# Fitting a Helical Minibinder to a Methylamine Utilization Protein

The binder covered a patch of strands and loops on a methylamine utilization protein from Betaproteobacteria, where aromatic and aliphatic side chains lay among polar and charged ones. All structures and binding effects described here were computed, and only experiments could confirm them.

Target, possibly a single domain: MAWPVLAGTLVVEVRDGAARPLPEAVVFLESAQARRQVRPLDKAEMGQAGKQFVPQVLVVTTGTAVDFPNRDTVRHHVYSFSPVKKFELKLYIGTPSQPVLFDQPGIAVLGCNIHDQMVGWIVIVDTPYYGRTAEQGQVLLDKLPPGNYRLRTWHPGLPVGAAALDQAVTVPAEGQLSVTVRLTGVRP

Starting binder: SITNLTEEEAFEYLRLFLEEMERKGLEPDFSTLVRFAERQGMDWLAFKELNKLFFKVMPPDEYRREAQ

Predicted structure:
């Protein structure tokens, strides 16, 4: 007997500790099935322009190599001390010849040794099921195999080193499930 | 863990790091600084201050050539 193709939809609404909508949160669903399906992205960049990382938050899948083009006219010295990936890109302009491989899930915080205000984040997810919340704090994740997942929620306004929030969710075999997440500790 | 170094604290840790490198005959660079900071139990905020100070005090040869 052929198994039917089943797909669920999860709408996640993220709010801060004051119950205000929280845009730009990273939401992802982990499971053993999701881990088997995840594939590295073909291309990913975290550039620098205006002495800022662009994008300031980059979401990639496990195994993705990331280029760091410096599009400023000044040099940058990019580094990370995060457990997931510790590396440096010494003083440069333009694009380094080698991308940086992110082969472990987690959150890397990046800085520049020259410009104290430059901070960026790379969120490495071990799942193909992820998204960012929109202006009203919502994201729709569709085409989800039904079953049990760990719903992970993160935002750059959390304290440095904070792990993504982790909560159980069961995606139904059909239809839509709505979940509201309260993410406390986010700096305004 | 160690977080949020003052400038004075960062100088003290840098001194300790450089003394250790000299004692062990190791090159002071990003890799050895990372290992030192890990042993000290530093978080990212602490490492940020130490790393910034390190490159101001002992810039790598690449920085010296490029800064000319």
């Amino acid at each position: 007997m052929a198994w039917p193709v089943l797909a669920g939809t999860l709408v996640v609404e993220v709010r801060d500790g004051a119950a205000r909508p929280l845009p730009e949160a990273v939401v992802f669903l982990e499971s053993a099935q999701a881990r088997r399906q995840v594939r590295p992205l073909d291309k990913a960049e975290m550039g620098q322009a205006g002495k800022q990382f662009v994008p300031q938050v980059l979401v990639v899948t496990t195994g993705t190599a990331v280029d760091f083009p410096n599009r400023d006219t000044v040099r940058h010295h990019v580094y990370s001390f995060s457990p997931v990936k510790k590396f440096e890109l010494k003083l440069y302009i333009g694009t380094p010849s080698q991308p940086v491989l992110f082969d472990q899930p987690g959150i890397a915080v990046l800085g520049c040794n020259i410009h104290d205000q430059m901070v960026g984040w790379i969120v490495i997810v071990d799942t193909p099921y992820y998204g960012r919340t929109a202006e009203q704090g919502q994201v729709l994740l569709d085409k989800l195999p039904p079953g049990n997942y760990r719903l992970r929620t993160w935002h750059p306004g959390l304290p440095v080193g904070a792990a993504a929030l982790d909560q159980a969710v069961t995606v139904p075999a059909e239809g839509q499930l709505s979940v509201t997440v309260r993410l406390t500790g986010v700096r305004p | 863990s160690i977080t949020n170094l003052t400038e004075e604290e960062a100088f003290e840790y840098l001194r300790l790091f450089l003394e250790e490198m000299e004692r062990k005959g190791l090159e002071p660079d990003f890799s050895t600084l990372v290992r030192f900071a890990e042993r000290q139990g530093m978080d990212w905020l602490a490492f940020k201050e130490l790393n910034k100070l390190f490159f101001k005090v002992m810039p790598p040869d690449e920085y010296r050539r490029e800064a000319q």

Every swap was in the 68-residue binder, and all higher residue numbers belong to the target. Each candidate was built from and compared with the best design so far, called the template.

Initially, helix 2 laid Phe30 against Tyr79, Phe87 and Glu88. Helix 3 set Trp44 against Tyr79, Phe81, Val109 and Val160, while helix 4 reached toward Arg75.

## 1. Ala37Met, Phe47Trp, Glu62Ile

Predicted affinity fell sharply with these swaps, and no reliable complex emerged. Ala37 in helix 2 and Phe47 in helix 3 had both rested on Phe81, whereas Glu62 in helix 4 had no lasting partner. Enlarging two side chains around one ring may have crowded it.

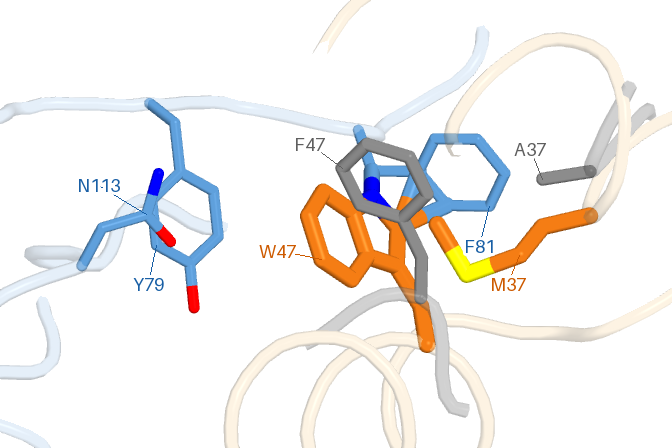
Phe47Trp and Ala37Met near Tyr79 and Phe81, with old side chains gray, new ones orange and target residues blue. In every panel, a dashed line is a polar contact in that particular model; the text counts only contacts that most of the models share.

## 2. Glu38Asn, Asn51Tyr, Phe55Asn

This candidate came out far behind in the prediction, its placement uncertain. The swaps removed the charge pairing Glu38 in helix 2 with Lys86, the amide linking Asn51 in helix 3 to Asn113, and the ring covering His77. Any of these losses could have mattered.

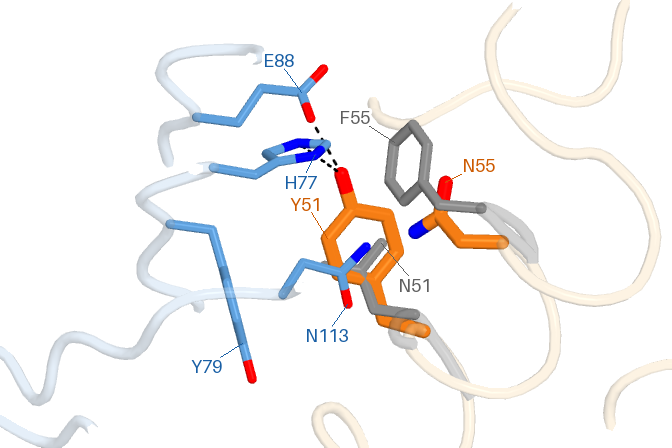
Asn51Tyr and Phe55Asn near His77, Tyr79 and Asn113.

## 3. Asp43Ala, Phe55Tyr, Glu62Asp, Glu66Tyr

The modelled interface improved, making this the template. Tyr55 kept the His77 contact, reached Lys90 and hydrogen-bonded to Glu88, as its added hydroxyl allowed. In helix 4, Tyr66 lay against Arg75 without the former salt bridge, and Asp62 grazed Leu91. Loop position 43 still only brushed Phe81. Trp44 exchanged Phe81 and a backbone hydrogen bond for Leu110 and Gly111. No swap could be credited individually.

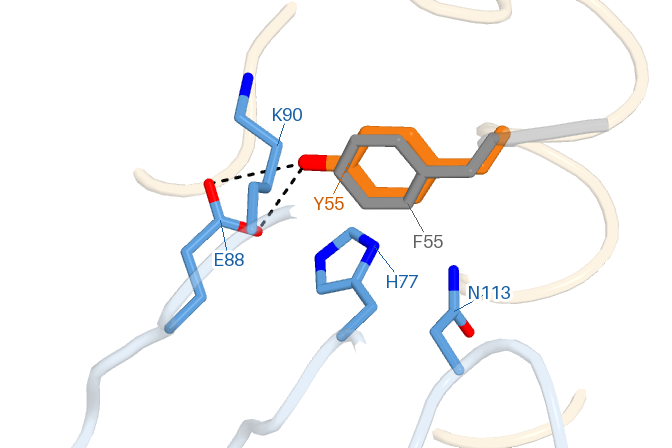
Phe55Tyr beside His77, Glu88 and Lys90.

## 4. Val34Gly, Phe47Tyr, Lys48Arg

The result was a much poorer predicted binder, with no dependable binding position. Val34 had touched Phe81 and Lys86, Phe47 had met Tyr79 and Phe81, and Lys48 had bonded to the Asp116 backbone. Glycine may have loosened helix 2, or the new hydroxyl may have suited its aromatic surroundings badly.

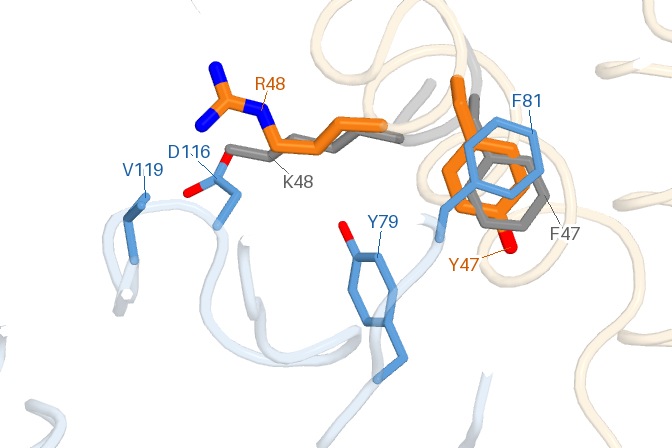
Phe47Tyr and Lys48Arg near Tyr79, Phe81 and Asp116.

## 5. Pro59Leu

This lone swap was predicted to be helpful and was carried forward. Neither residue, in the loop before helix 4, held a steady target contact, but Tyr66 gained one with Leu91. Releasing proline's backbone constraint perhaps let helix 4 settle differently.

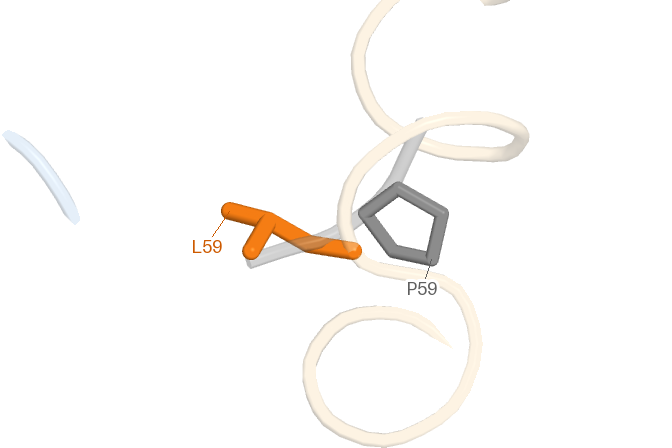
Pro59Leu, with no target residue close enough to be drawn.

## 6. Asn4Gly, Val34Ala, Glu49Lys

Predicted affinity rose, and all three swaps entered the template. Loop position 4 and helix 3 position 49 made no persistent contact before or after. Ala34 kept Phe81 but left Lys86, against which Phe30 now packed and Glu38 no longer did. Trp44 regained Phe81, and Lys52 bonded to the Ile114 backbone. A smaller residue at 34 may have eased the fit, although it was not tested alone.

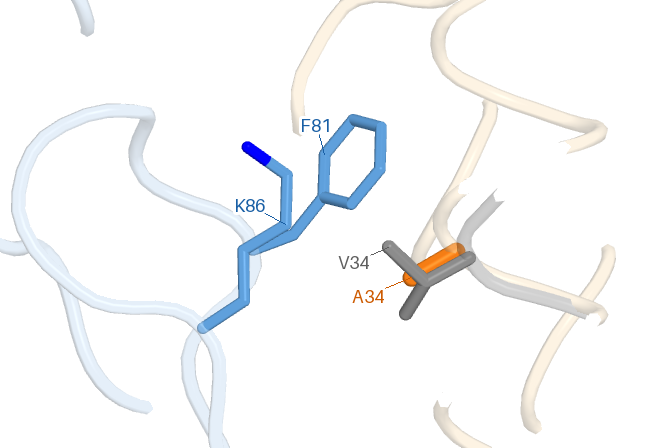
Val34Ala beside Phe81 and Lys86.

## 7. Phe47Ile, Lys52Gln, Gln68Ala

The modelled interface deteriorated severely. In helix 3, Ile47 kept Phe81 but missed Tyr79. Neutral Gln52 made a hydrogen bond to Asp116 in place of lysine's salt bridge and lost the bonds to Asn113 and Ile114. At the binder's tail, Ala68 gave up backbone hydrogen bonds with the target's Lys51 and His115. Aromatic packing and polar anchoring thus suffered together.

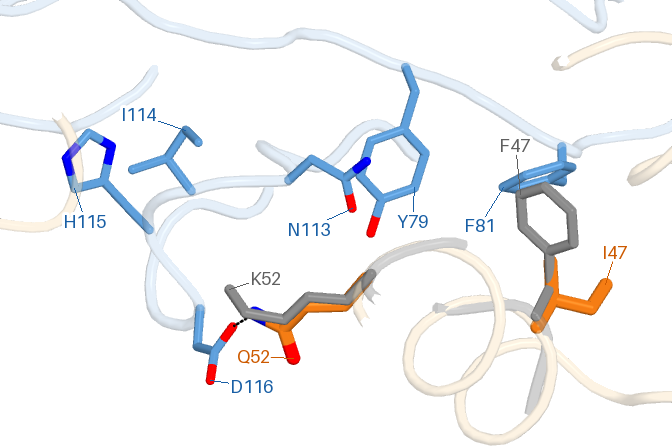
Lys52Gln and Phe47Ile near Tyr79, Phe81, Asn113 and Asp116.

## 8. Phe30Asn, Ala34Leu, Lys52Gln, Tyr66Trp

Predicted affinity dropped steeply, and the binder could not be placed with confidence. Asparagine was probably too small and polar to replace Phe30 over Tyr79 and Phe87. Leu34 added bulk where alanine had met Phe81, Gln52 lacked the charge for Asp116, and Trp66 replaced a tyrosine by then hydrogen-bonded to Arg75.

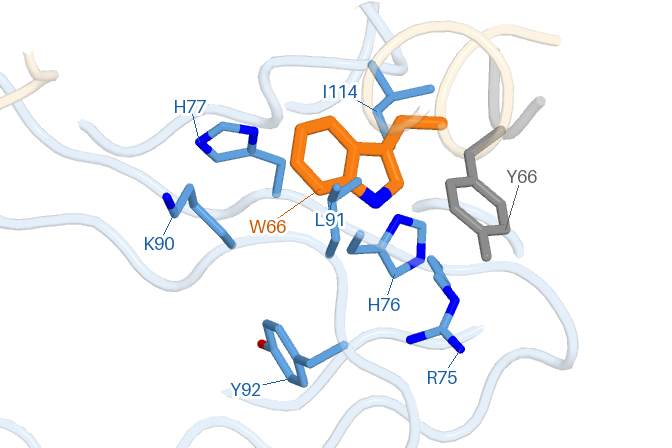
Tyr66Trp, laid onto the template's pose, near Arg75, Leu91 and Ile114.

## 9. Phe47Ile, Lys48Phe, Lys52Leu, Asp62Ile

These swaps were predicted to be very harmful, leaving no trustworthy complex. Both helix 3 lysines had engaged Asp116, and their hydrophobic replacements could offer it neither charge nor side-chain hydrogen bonds. The ring at 47 also went, as did the aspartate resting on Leu91, so the cause remained ambiguous.

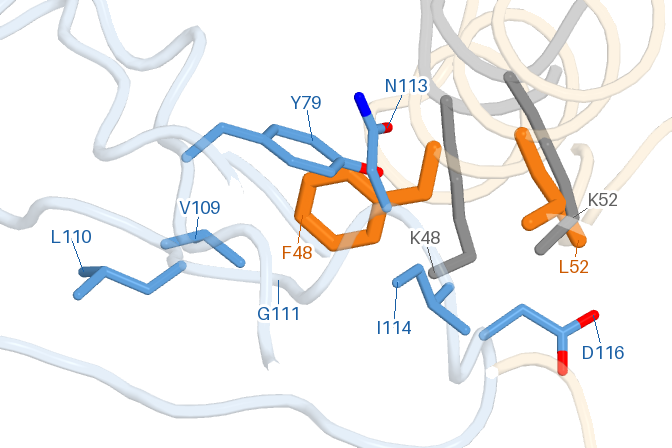
Lys48Phe and Lys52Leu near Tyr79, Asn113 and Asp116.

## 10. Phe47Ser, Asn51Gly, Tyr66Phe

The prediction put this candidate far behind, without a credible binding arrangement. Each swap stripped something away: the ring against Tyr79 and Phe81, the amide that met Asn113, and the hydroxyl beside Arg75. Glycine may also have destabilized helix 3.

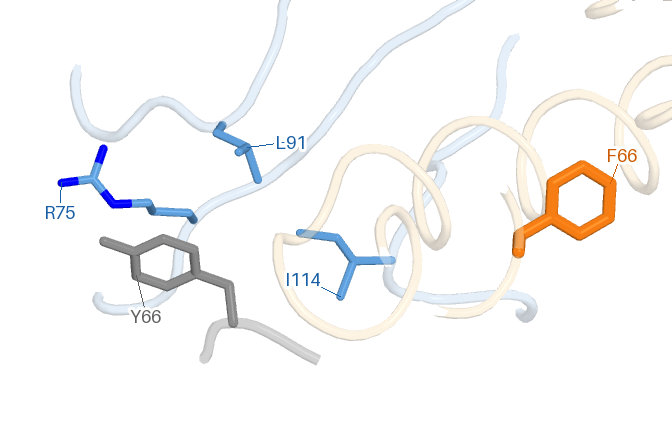
Tyr66Phe, laid onto the template's pose, near Arg75, Leu91 and Ile114.

## 11. Ala37Gly, Phe47Leu, Lys48Tyr, Tyr66Ile

This was a far poorer predicted binder, and it shifted on the target. Gly37 lost Phe81, while Leu47, like isoleucine earlier, reached Phe81 but not Tyr79. Tyr48 left Asp116 for Tyr79, and Ile66 retained Arg75 and Leu91 without the hydrogen bond. Trp44 moved from Tyr79 toward Ser82 and Pro83, suggesting that the original residues had helped hold helix 3 in register.

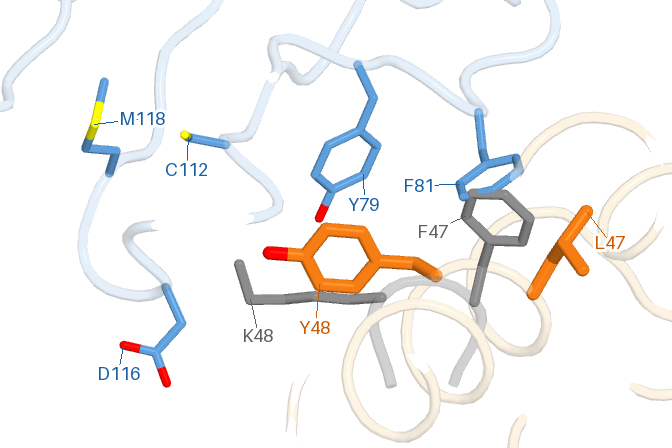
Lys48Tyr and Phe47Leu near Tyr79, Phe81 and Asp116.

## 12. Glu38Ala

Predicted affinity fell with this single helix 2 swap. Alanine still touched Phe81 but could not form the salt bridge to Lys86, and Phe30 lost Lys86 too. The glutamate probably both paired with that lysine and positioned it against the binder's ring.

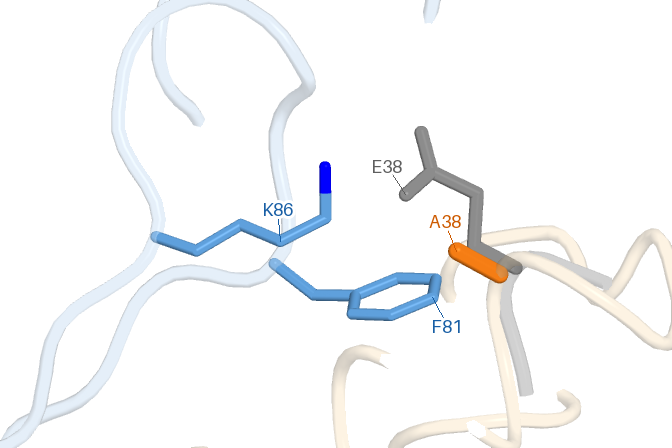
Glu38Ala beside Phe81 and Lys86.

## 13. Lys52Thr

On its own, this swap was predicted to be highly harmful. Short, neutral threonine only skimmed Asn113 and Asp116, losing the salt bridge and the hydrogen bonds to that loop. Lys48 took up a salt bridge with Asp116, apparently without compensating, while Trp44 lost Phe81 and Tyr66 lost Leu91. Position 52 seemed to need reach and positive charge.

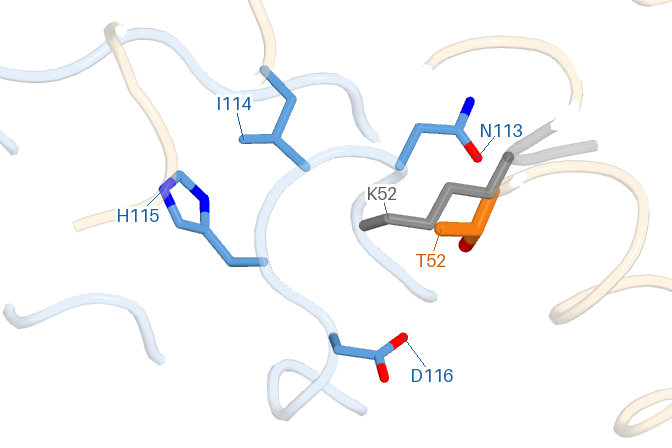
Lys52Thr facing Asn113, Ile114, His115 and Asp116.

## 14. Lys48Arg, Lys52Arg, Tyr55Phe, Tyr66Asp

The candidate came out behind in the prediction. Arg52 preserved lysine's interactions, but Arg48 lost the Asp116 backbone bond. Phe55 kept His77 and Leu91 and added Ile114. Asp66 left Leu91 and, along with Asp62, formed a salt bridge to Arg75, although the binder's Arg65 came close to that like charge. The new pairings may not have offset the packing lost by Glu38 and Trp44 at Phe81.

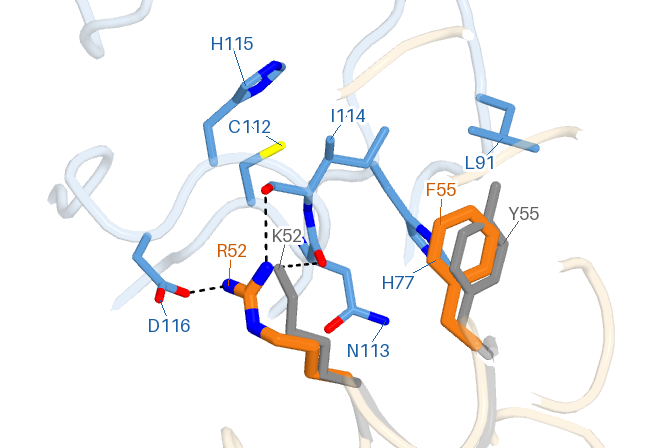
Lys52Arg and Tyr55Phe near His77, Leu91, Asn113 and Asp116.

## 15. Trp44Tyr

The modelled interface deteriorated after this one change in helix 3. Tyrosine retained Tyr79, Val109 and Val160 but missed Phe81, Leu110 and Gly111. Tryptophan's broader double ring appeared better able to span this largely nonpolar patch.

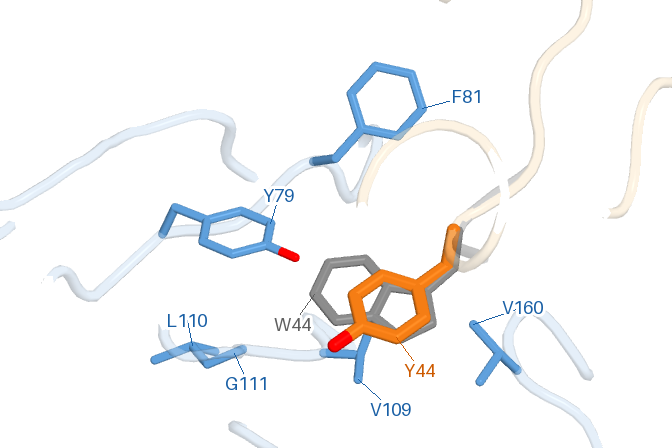
Trp44Tyr among Tyr79, Phe81, Val109, Leu110, Gly111 and Val160.

## 16. Phe30Trp, Glu38Tyr, Ala43Asn, Gln68Glu

Predicted affinity fell a long way. Trp30 kept phenylalanine's partners, and Asn43 stayed marginal to Phe81. Tyr38 forfeited the Lys86 salt bridge, Glu68 lost the tail's backbone hydrogen bonds, and Trp44 slipped off Leu110 and Gly111. Given candidate 12, the missing charge at 38 was a likely contributor.

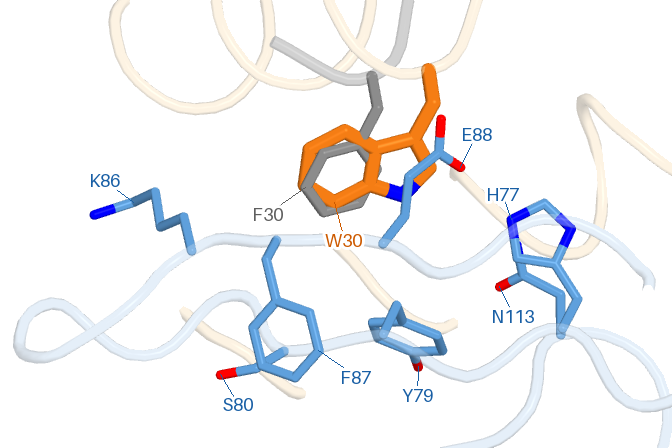
Phe30Trp near Tyr79, Lys86, Phe87 and Glu88.

## What the target asked of a binder

The best design was candidate 6, a far better predicted binder than the start, with a confidently modelled interface. It carried Asn4Gly, Val34Ala, Asp43Ala, Glu49Lys, Phe55Tyr, Pro59Leu, Glu62Asp and Glu66Tyr.

Final binder: SITGLTEEEAFEYLRLFLEEMERKGLEPDFSTLARFAERQGMAWLAFKKLNKLFYKVMLPDDYRRYAQ

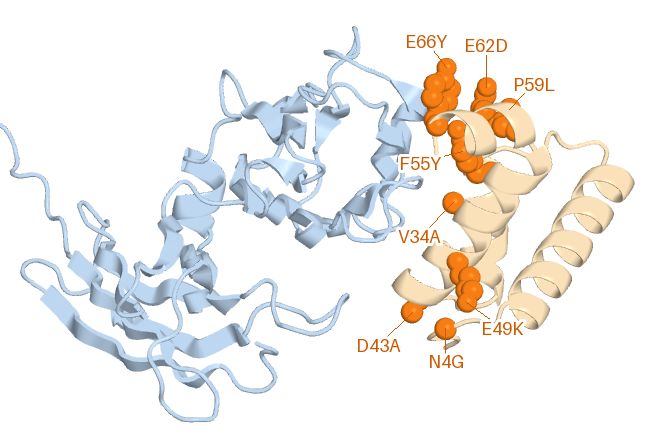
The final complex, with the target pale blue, the binder pale orange and side chains that differ from the start as orange spheres.

The predictions favored an aromatic core around Tyr79 and Phe81, supplied by the binder's Phe30, Trp44 and Phe47, with small alanines at 34 and 37. Around it they favored an acid at 38 for Lys86, and Lys48, Asn51 and a long, positive side chain at 52 for the Asn113 to Asp116 loop. Tyr55 and Tyr66 covered His77, Leu91 and Arg75, and leucine outperformed proline at 59 without steadily touching the target.

Single swaps supported the preferences at 38, 44, 52 and 59, while the rest were inferred from contacts and combined changes. The predictions argued against neutralizing Glu38, trading Lys52 for a short neutral residue, or shrinking Trp44 and, less certainly, against replacing Phe47 or putting glycine in the contact helices.